# Side-chain swaps in a minibinder for the bacterial chaperone Skp

Target, Skp: MKKMVLTAAAAIFATWSVGAFADHVGVVDMKAIFTSSPKVKEIKAQLEKQFDPQKEHLQKMAQALQLDVQNYQKNKTVMNKKELSDAQEKITKQEDAFREGQSQFQQDIFKAQNDQLQQFMESVKSAVAIVAKKDQLDLVIPSNDVLYTKDTMDITKAVLENLK

Starting binder, 81 residues: SSQVKYAESLYNKFLKKINKSPKGAEKIIKKAANILKDKYLYDESYVERNPDYEKHAYDFAFIAVFDSEIYDKLEKLLDED

This is the structural model for those sequences.
């Protein structure tokens, strides 16, 4: 969980002697893929739509809790012992329910985002393969691992055009 | 396959802040939680109840993968301090 980067599927490094054995190599800017892909915008919108009802429910729970705490503070000096105990028990149950719901909401978002990321990365791999086949590329590596490329080696735009 | 190289820089920036001091760790994680408050229902009390700051940093970086606005705000926060 804490090492989400250490087990990343890294692009295969290719080290070449310059000029003598140059194969066709493509370079992809993964930051640009995530920031510019229409598919990522669609995924974000889908996740927001998926979790809007749960978010609204939790917000209503928080509002109801706030109101009950305010009423308790306002009225506690005129409540008898049973009324005080009943109000405190209700507020405690409301707090516990909200805390549990908030924790569940965070777990559910994380799982959904992880599932979407796995699917998106498969789409990226497929788009890269399409571009690599069309351009007769032997290897595609991420730009993070490259000190210099010619513009013609950068296939990021073509990869983006193949992501839907 | 659950890893995202795009978020690696952000997560590592969090870890550097977290490992620098325990007091600073809570402060930076709470500030980040406030950035995610409206969209993702994080808040300071959730961080207080769940003081695993490395887990929060991982979750924040993972959320930011699909939300470039959040990514930029978190990166700015981490670069300021």
């Amino acid at each position: 969980m804490k090492k989400m980067v250490l087990t990343a599927a890294a692009a295969i490094f290719a080290t070449w002697s310059v000029g003598a054995f140059a194969d066709h190599v493509g370079v992809v800017d993964m930051k640009a893929i995530f920031t510019s892909s229409p598919k990522v915008k669609e995924i974000k919108a889908q996740l927001e739509k998926q979790f809007d009802p749960q978010k609204e429910h939790l917000q209503k729970m928080a509002q109801a809790l706030q109101l009950d705490v305010q009423n308790y503070q306002k009225n506690k000096t005129v409540m008898n012992k049973k009324e005080l105990s009943d109000a405190q028990e209700k507020i405690t149950k409301q707090e516990d329910a909200f805390r549990e719901g908030q924790s569940q909401f965070q777990q559910d978002i994380f799982k959904a985002q992880n599932d979407q990321l796995q699917q998106f990365m498969e789409s990226v791999k497929s788009a890269v393969a399409i571009v690599a086949k069309k351009d007769q590329l032997d290897l595609v590596i991420p730009s993070n691992d490259v000190l210099y490329t010619k513009d013609t080696m950068d296939i990021t735009k073509a990869v983006l055009e193949n992501l839907k | 396959s659950s890893q995202v190289k795009y978020a690696e820089s952000l997560y590592n920036k969090f870890l550097k802040k977290i490992n620098k001091s325990p007091k600073g760790a809570e402060k930076i994680i709470k500030k980040a939680a406030n950035i995610l408050k409206d969209k993702y229902l994080y808040d300071e009390s959730y961080v207080e109840r769940n003081p695993d700051y490395e887990k929060h940093a991982y979750d924040f970086a993972f959320i930011a993968v699909f939300d470039s606005e959040i990514y930029d705000k978190l990166e700015k926060l981490l670069d300021e301090d």

The site on Skp is mostly helical. Its Phe34, Ile43, Phe110 and Leu117 offer nonpolar surface to the binder's fourth helix and N-terminal region. A binder loop and the third helix lie against a stretch that includes Skp Lys55, Leu58, Gln102, Phe105 and Gln106.

All structures and binding effects described here are predicted by computation, and none is measured. Each step makes one or two swaps in the current lead, the best design so far, which at first is the starting binder.

## The fourth helix, the central loop and their flanks

Q: Step 1 changes binder arginine 49 to glutamate and phenylalanine 66 to tyrosine. What follows?

A: The pair is predicted to weaken binding greatly. Arg49 lies near the like-charged Skp Arg99, so an acid looks appealing, but it also hydrogen-bonds to Skp Gln102. Phe66 rests against Skp Ile43, Gln113, Gln116 and Leu117, where a hydroxyl may be costly to bury. The variant cannot be placed reliably, and either swap could be responsible.

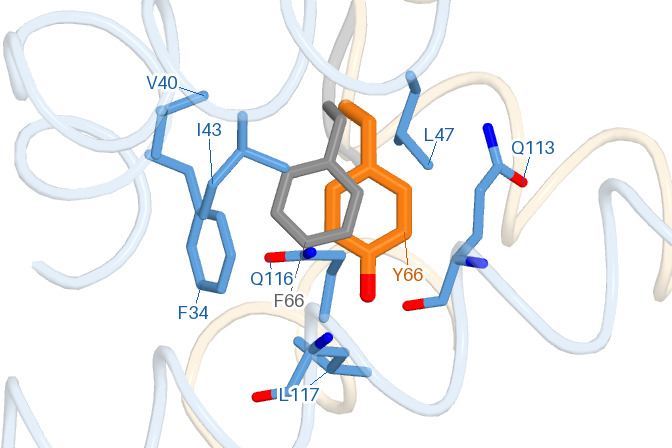
Phenylalanine 66 to tyrosine, overlaid on the earlier pose, with the old side chain gray, the new one orange, and Skp residues including Ile43 and Leu117 blue. Dashes in these pictures mark polar contacts in a single prediction; some don't hold up in repeat predictions, and the text doesn't count them.

Q: How does the binder fare in step 2, with glutamate 8 to leucine and leucine 41 to glutamine?

A: It scores far below the lead, with no dependable docking. Glu8 has no lasting partner, whereas Leu41 nestles among Skp Lys55, Leu58 and Phe105. A polar amide in that largely greasy spot is the likelier cause, though it is not tested alone.

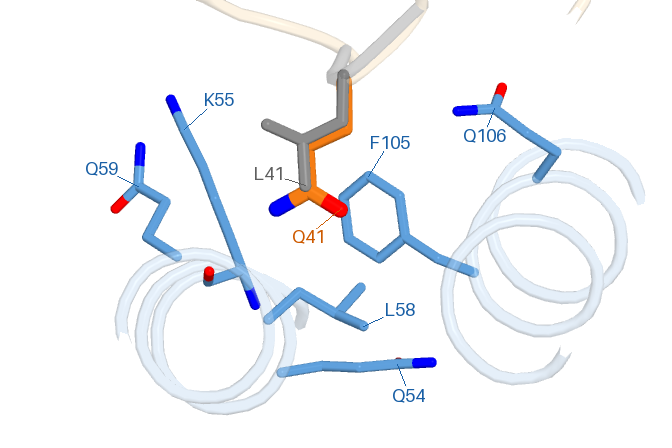
Leucine 41 to glutamine, overlaid on the earlier pose beside Skp Lys55, Leu58 and Phe105.

Q: Step 3 swaps only binder aspartate 67 to threonine. What is the effect?

A: The swap is predicted to be very damaging. Asp67 forms a salt bridge with Skp Lys44 while sitting near Skp Glu48. Neutral threonine leaves the binding geometry uncertain, suggesting that the attraction is worth more than relief from the neighboring acid.

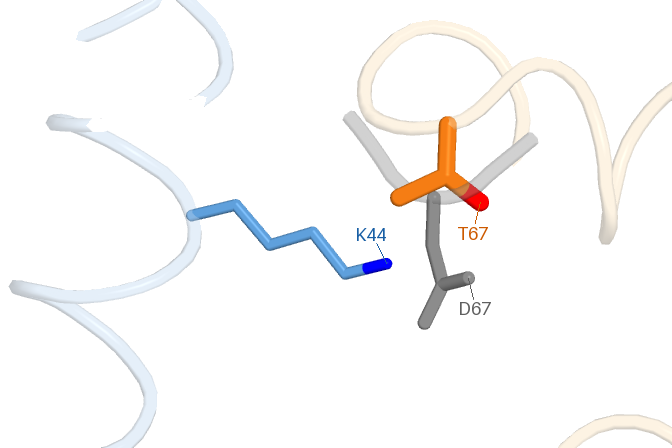
Aspartate 67 to threonine, beside Skp Lys44.

Q: What about binder aspartate 67 to serine, with glutamate 54 to tyrosine, in step 4?

A: This scores below the lead. Position 54 makes no steady contact either way. Ser67 only grazes Skp Lys44, and although binder Tyr40 gains a hydrogen bond to Skp Gln113, the salt bridge is gone. Both replacements of Asp67 point to the value of its charge.

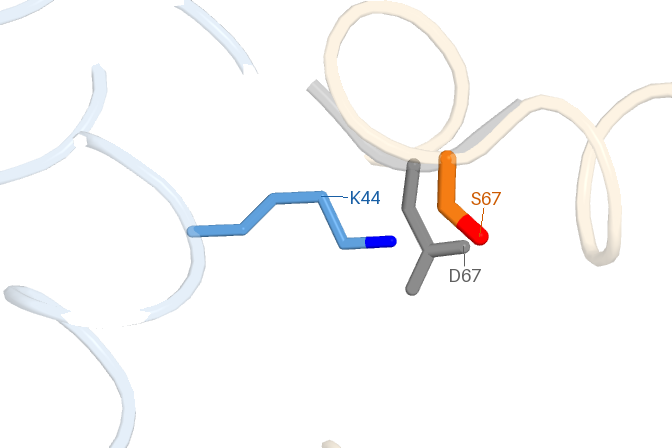
Aspartate 67 to serine, beside Skp Lys44.

Q: Step 5 takes binder aspartate 38 to glutamate and aspartate 43 to alanine. How does it compare?

A: Predicted binding is much weaker, and no clear arrangement emerges. In the lead, Asp38 has a backbone hydrogen bond with Skp Lys55, and Asp43 just brushes Skp Gln102. Aspartates often brace loops, so the loop's shape may suffer, but the contacts do not settle the cause.

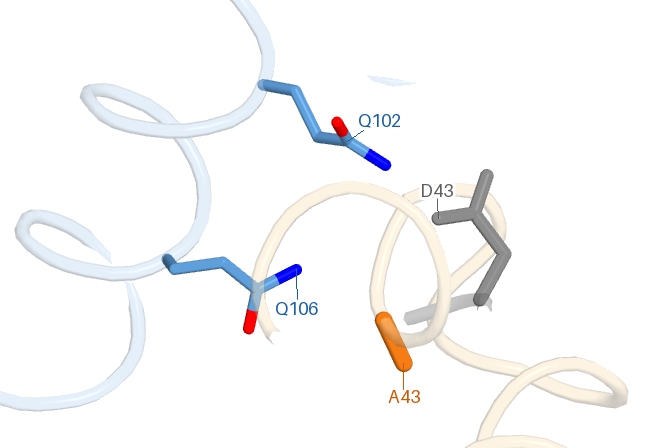
Aspartate 43 to alanine, overlaid on the earlier pose near Skp Gln102 and Gln106.

Q: What comes of binder glutamate 54 to aspartate plus phenylalanine 66 to isoleucine in step 6?

A: The variant scores far below the lead and has no trustworthy placement. Since Glu54 lacks a regular partner, suspicion falls on position 66. A shorter, branched isoleucine may fail to span Skp Ile43 and Leu117 as the ring does.

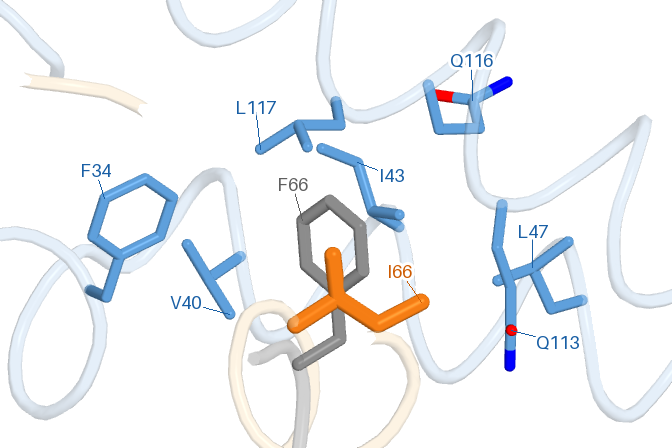
Phenylalanine 66 to isoleucine, among Skp Ile43, Gln113, Gln116 and Leu117.

Q: Step 7 changes binder tyrosine 40 to glutamine. What is expected?

A: This is predicted to weaken binding sharply, leaving the complex unresolved. Tyr40's backbone hydrogen bond with Skp Gln106 does not explain so large a loss. Perhaps the ring supports the loop that presents binder Leu41.

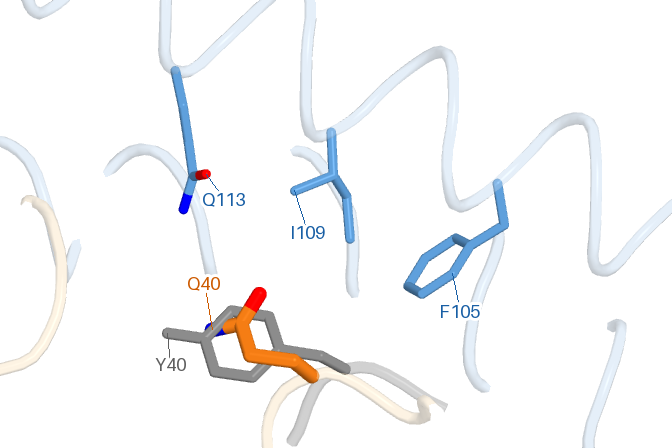
Tyrosine 40 to glutamine, overlaid on the earlier pose near Skp Phe105, Ile109 and Gln113.

## The first helix and the surface around Skp Phe110

Q: In step 8, the binder takes lysine 5 to tyrosine and glutamate 8 to isoleucine. Where does it rank?

A: It scores far below the lead, without a reliable fit. Lys5 only skims Skp Asn144 and Asp145, and Glu8 has no stable contact, so the interface offers little explanation. Replacing two charged residues with bulky, less polar ones may disturb the first helix.

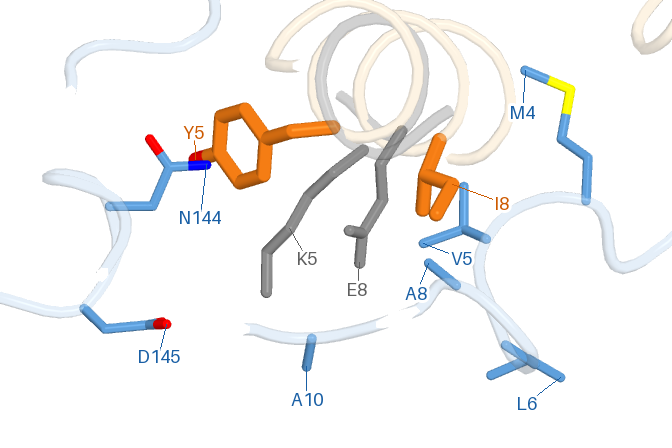
Lysine 5 to tyrosine and glutamate 8 to isoleucine, overlaid on the earlier pose with Skp residues including Asn144 and Asp145.

Q: Step 9 combines binder serine 1 to threonine with tyrosine 58 to valine. What happens?

A: The combination is predicted to be highly damaging, and its position on Skp is uncertain. Ser1 has no persistent contact, while Tyr58 leans on Skp Phe110. Valine probably cannot replace that aromatic surface, although the two swaps are not separated.

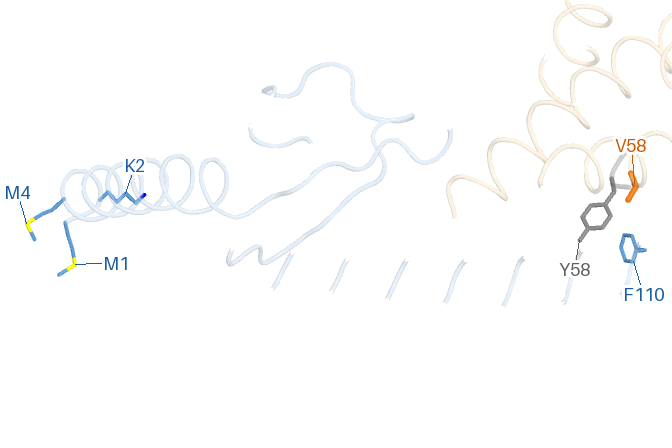
Tyrosine 58 to valine, with Skp residues including Phe110.

Q: How does binder phenylalanine 62 to leucine perform in step 10?

A: It is predicted to strengthen binding and becomes the current lead. Leu62 meets the same Skp residues as the ring did: Phe110, Gln113, Asn114 and Leu117. Elsewhere, binder Lys39 and Leu41 gain backbone hydrogen bonds with Skp Lys55 and Gln106, respectively, and binder Tyr58 gains a hydrogen bond to Skp Asn114. The smaller side chain may let neighboring surfaces settle closer while keeping nonpolar contact.

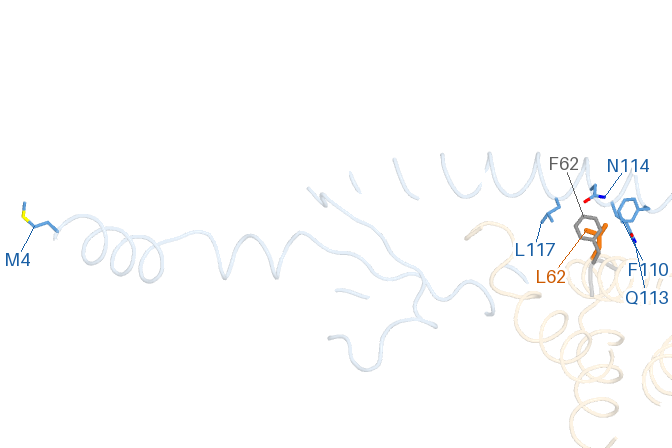
Phenylalanine 62 to leucine, among Skp Phe110, Gln113, Asn114 and Leu117.

Q: Step 11 changes binder leucine 41 to glycine and phenylalanine 66 to alanine. What results?

A: The design scores far below the Leu62 lead and cannot be docked with confidence. It strips away the side chains facing Skp Leu58 and Phe105 in one place and Skp Ile43 and Leu117 in another. Lost nonpolar contact is a plausible cause, with each swap's share unknown.

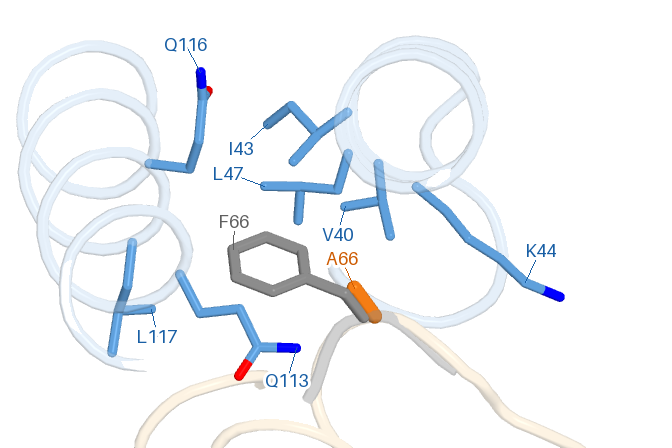
Phenylalanine 66 to alanine, overlaid on the earlier pose near Skp Ile43, Gln116 and Leu117.

Q: What does binder isoleucine 63 to phenylalanine do in step 12?

A: A large loss of binding is predicted. Ile63 lightly touches Skp Gln113, whereas Phe63 presses against Skp Ile109 and Phe110. However, hydrogen bonds from binder Lys39, Asp43 and Tyr58 to Skp Lys55, Gln102 and Asn114, respectively, disappear. The ring may act as a wedge, gaining local contact at the expense of the wider fit.

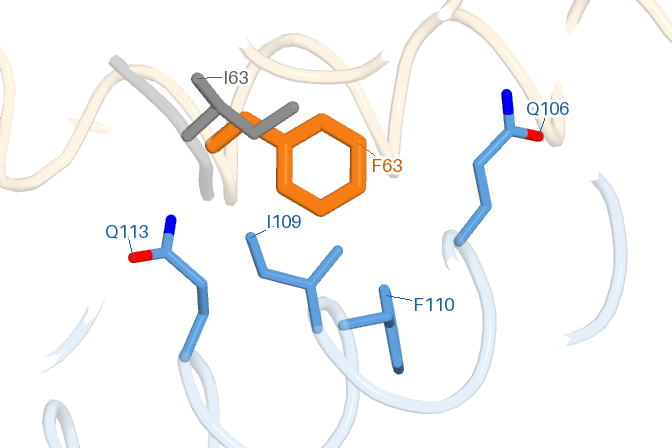
Isoleucine 63 to phenylalanine, near Skp Ile109, Phe110 and Gln113.

Q: Step 13 pairs binder tyrosine 58 to phenylalanine with phenylalanine 66 to glycine. How does it score?

A: It scores far below the lead, with no convincing placement. Phe58 lacks the hydroxyl that probably bonds to Skp Asn114. Gly66 gives up the ring facing Skp Ile43 and Leu117 and may also loosen the helix. Both could contribute.

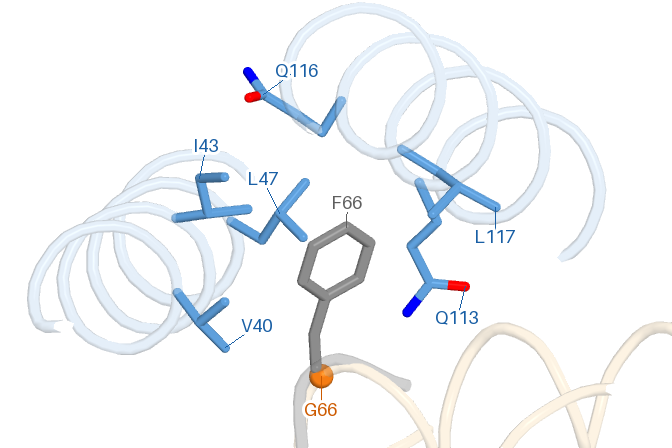
Phenylalanine 66 to glycine, overlaid on the earlier pose near Skp Ile43, Gln113 and Leu117.

## The binder's N-terminus and fourth helix

Q: What is the outcome of binder valine 4 to serine and lysine 5 to serine in step 14?

A: The pair is predicted to be advantageous and joins Leu62 in the lead. Val4 had only glancing contact with Skp Leu117, while Ser4 sits against Skp Phe34 and Met121. Lys5 grazed Skp Asn144, and Ser5 lightly reaches Skp Met30 and Pro142 as well. Small side chains may let this segment approach more closely, though neither can be credited alone. The gain comes despite losing binder Tyr58's hydrogen bond to Skp Asn114.

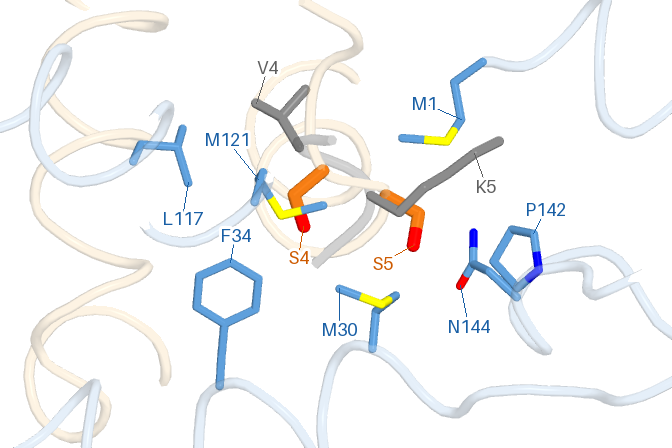
Valine 4 to serine and lysine 5 to serine, near Skp Met30, Phe34, Met121, Pro142 and Asn144.

Q: Step 15 changes binder serine 2 to phenylalanine and glycine 24 to lysine. How does it compare?

A: It scores above the lead, and both swaps carry forward. Ser2 scarcely reaches Skp Lys125, whereas Phe2 lies against Skp Leu117, and binder Ser5 now settles onto Skp Pro142. Added nonpolar contact is a reasonable explanation. Position 24 has no steady partner before or after, but lysine could help by stabilizing the second helix.

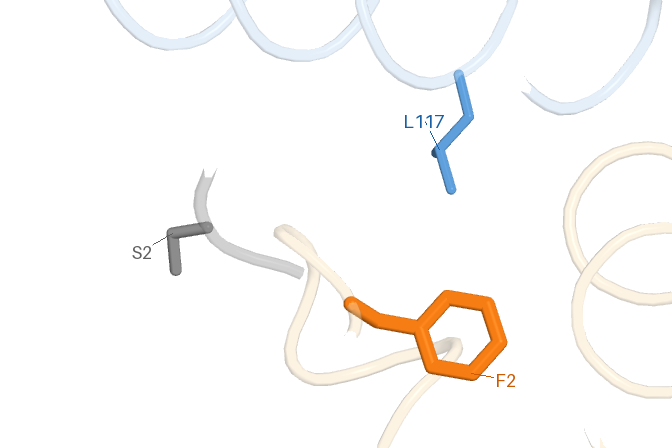
Serine 2 to phenylalanine beside Skp Leu117, with the old binder overlaid on the new pose.

Q: What does binder aspartate 59 to valine bring in step 16?

A: The swap is predicted to be tolerated, scoring about level with the lead, and is not kept. Both side chains contact Skp Phe110. Binder Ile63 and Phe66 gain contacts with Skp Ile109 and Phe120, respectively, yet these bring no clear benefit.

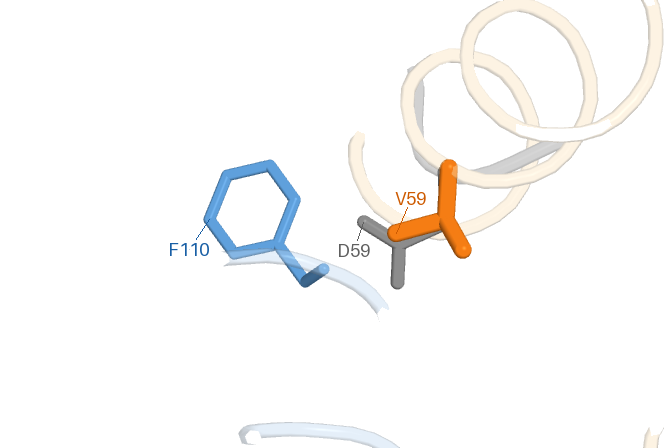
Aspartate 59 to valine, beside Skp Phe110.

## The whole interface

The best design comes from step 15 and scores far above the start. It carries Phe2, Ser4, Ser5, Lys24 and Leu62, and its interface is predicted with confidence.

Final binder: SFQSSYAESLYNKFLKKINKSPKKAEKIIKKAANILKDKYLYDESYVERNPDYEKHAYDFALIAVFDSEIYDKLEKLLDED

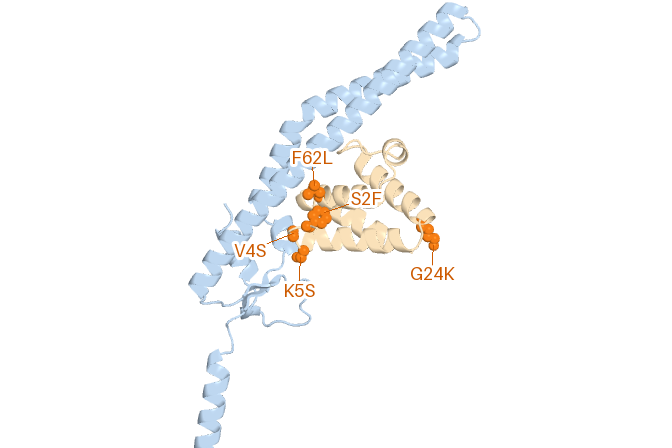
The final complex, with Skp pale blue, the binder pale orange, and side chains that differ from the start as orange spheres.

The predictions favor a closely fitted nonpolar face on the binder's fourth helix. Leucine is preferred to phenylalanine at 62, against Skp Phe110 and Leu117, and isoleucine to phenylalanine at 63. They also favor keeping binder Tyr58 against Skp Phe110, Phe66 against Skp Ile43 and Leu117, and Leu41 against Skp Leu58 and Phe105, although that evidence comes from paired swaps.

Around this core, the favored binder has an acid at 67 for Skp Lys44 and retains Tyr40 and the aspartates of its central loop. At the N-terminus, paired swaps support serines at 4 and 5 and a ring at 2 beside Skp Leu117. The predictions argue against neutralizing Asp67, crowding position 63, and shrinking the anchors at 41, 58 and 66 or making those at 41 and 66 more polar.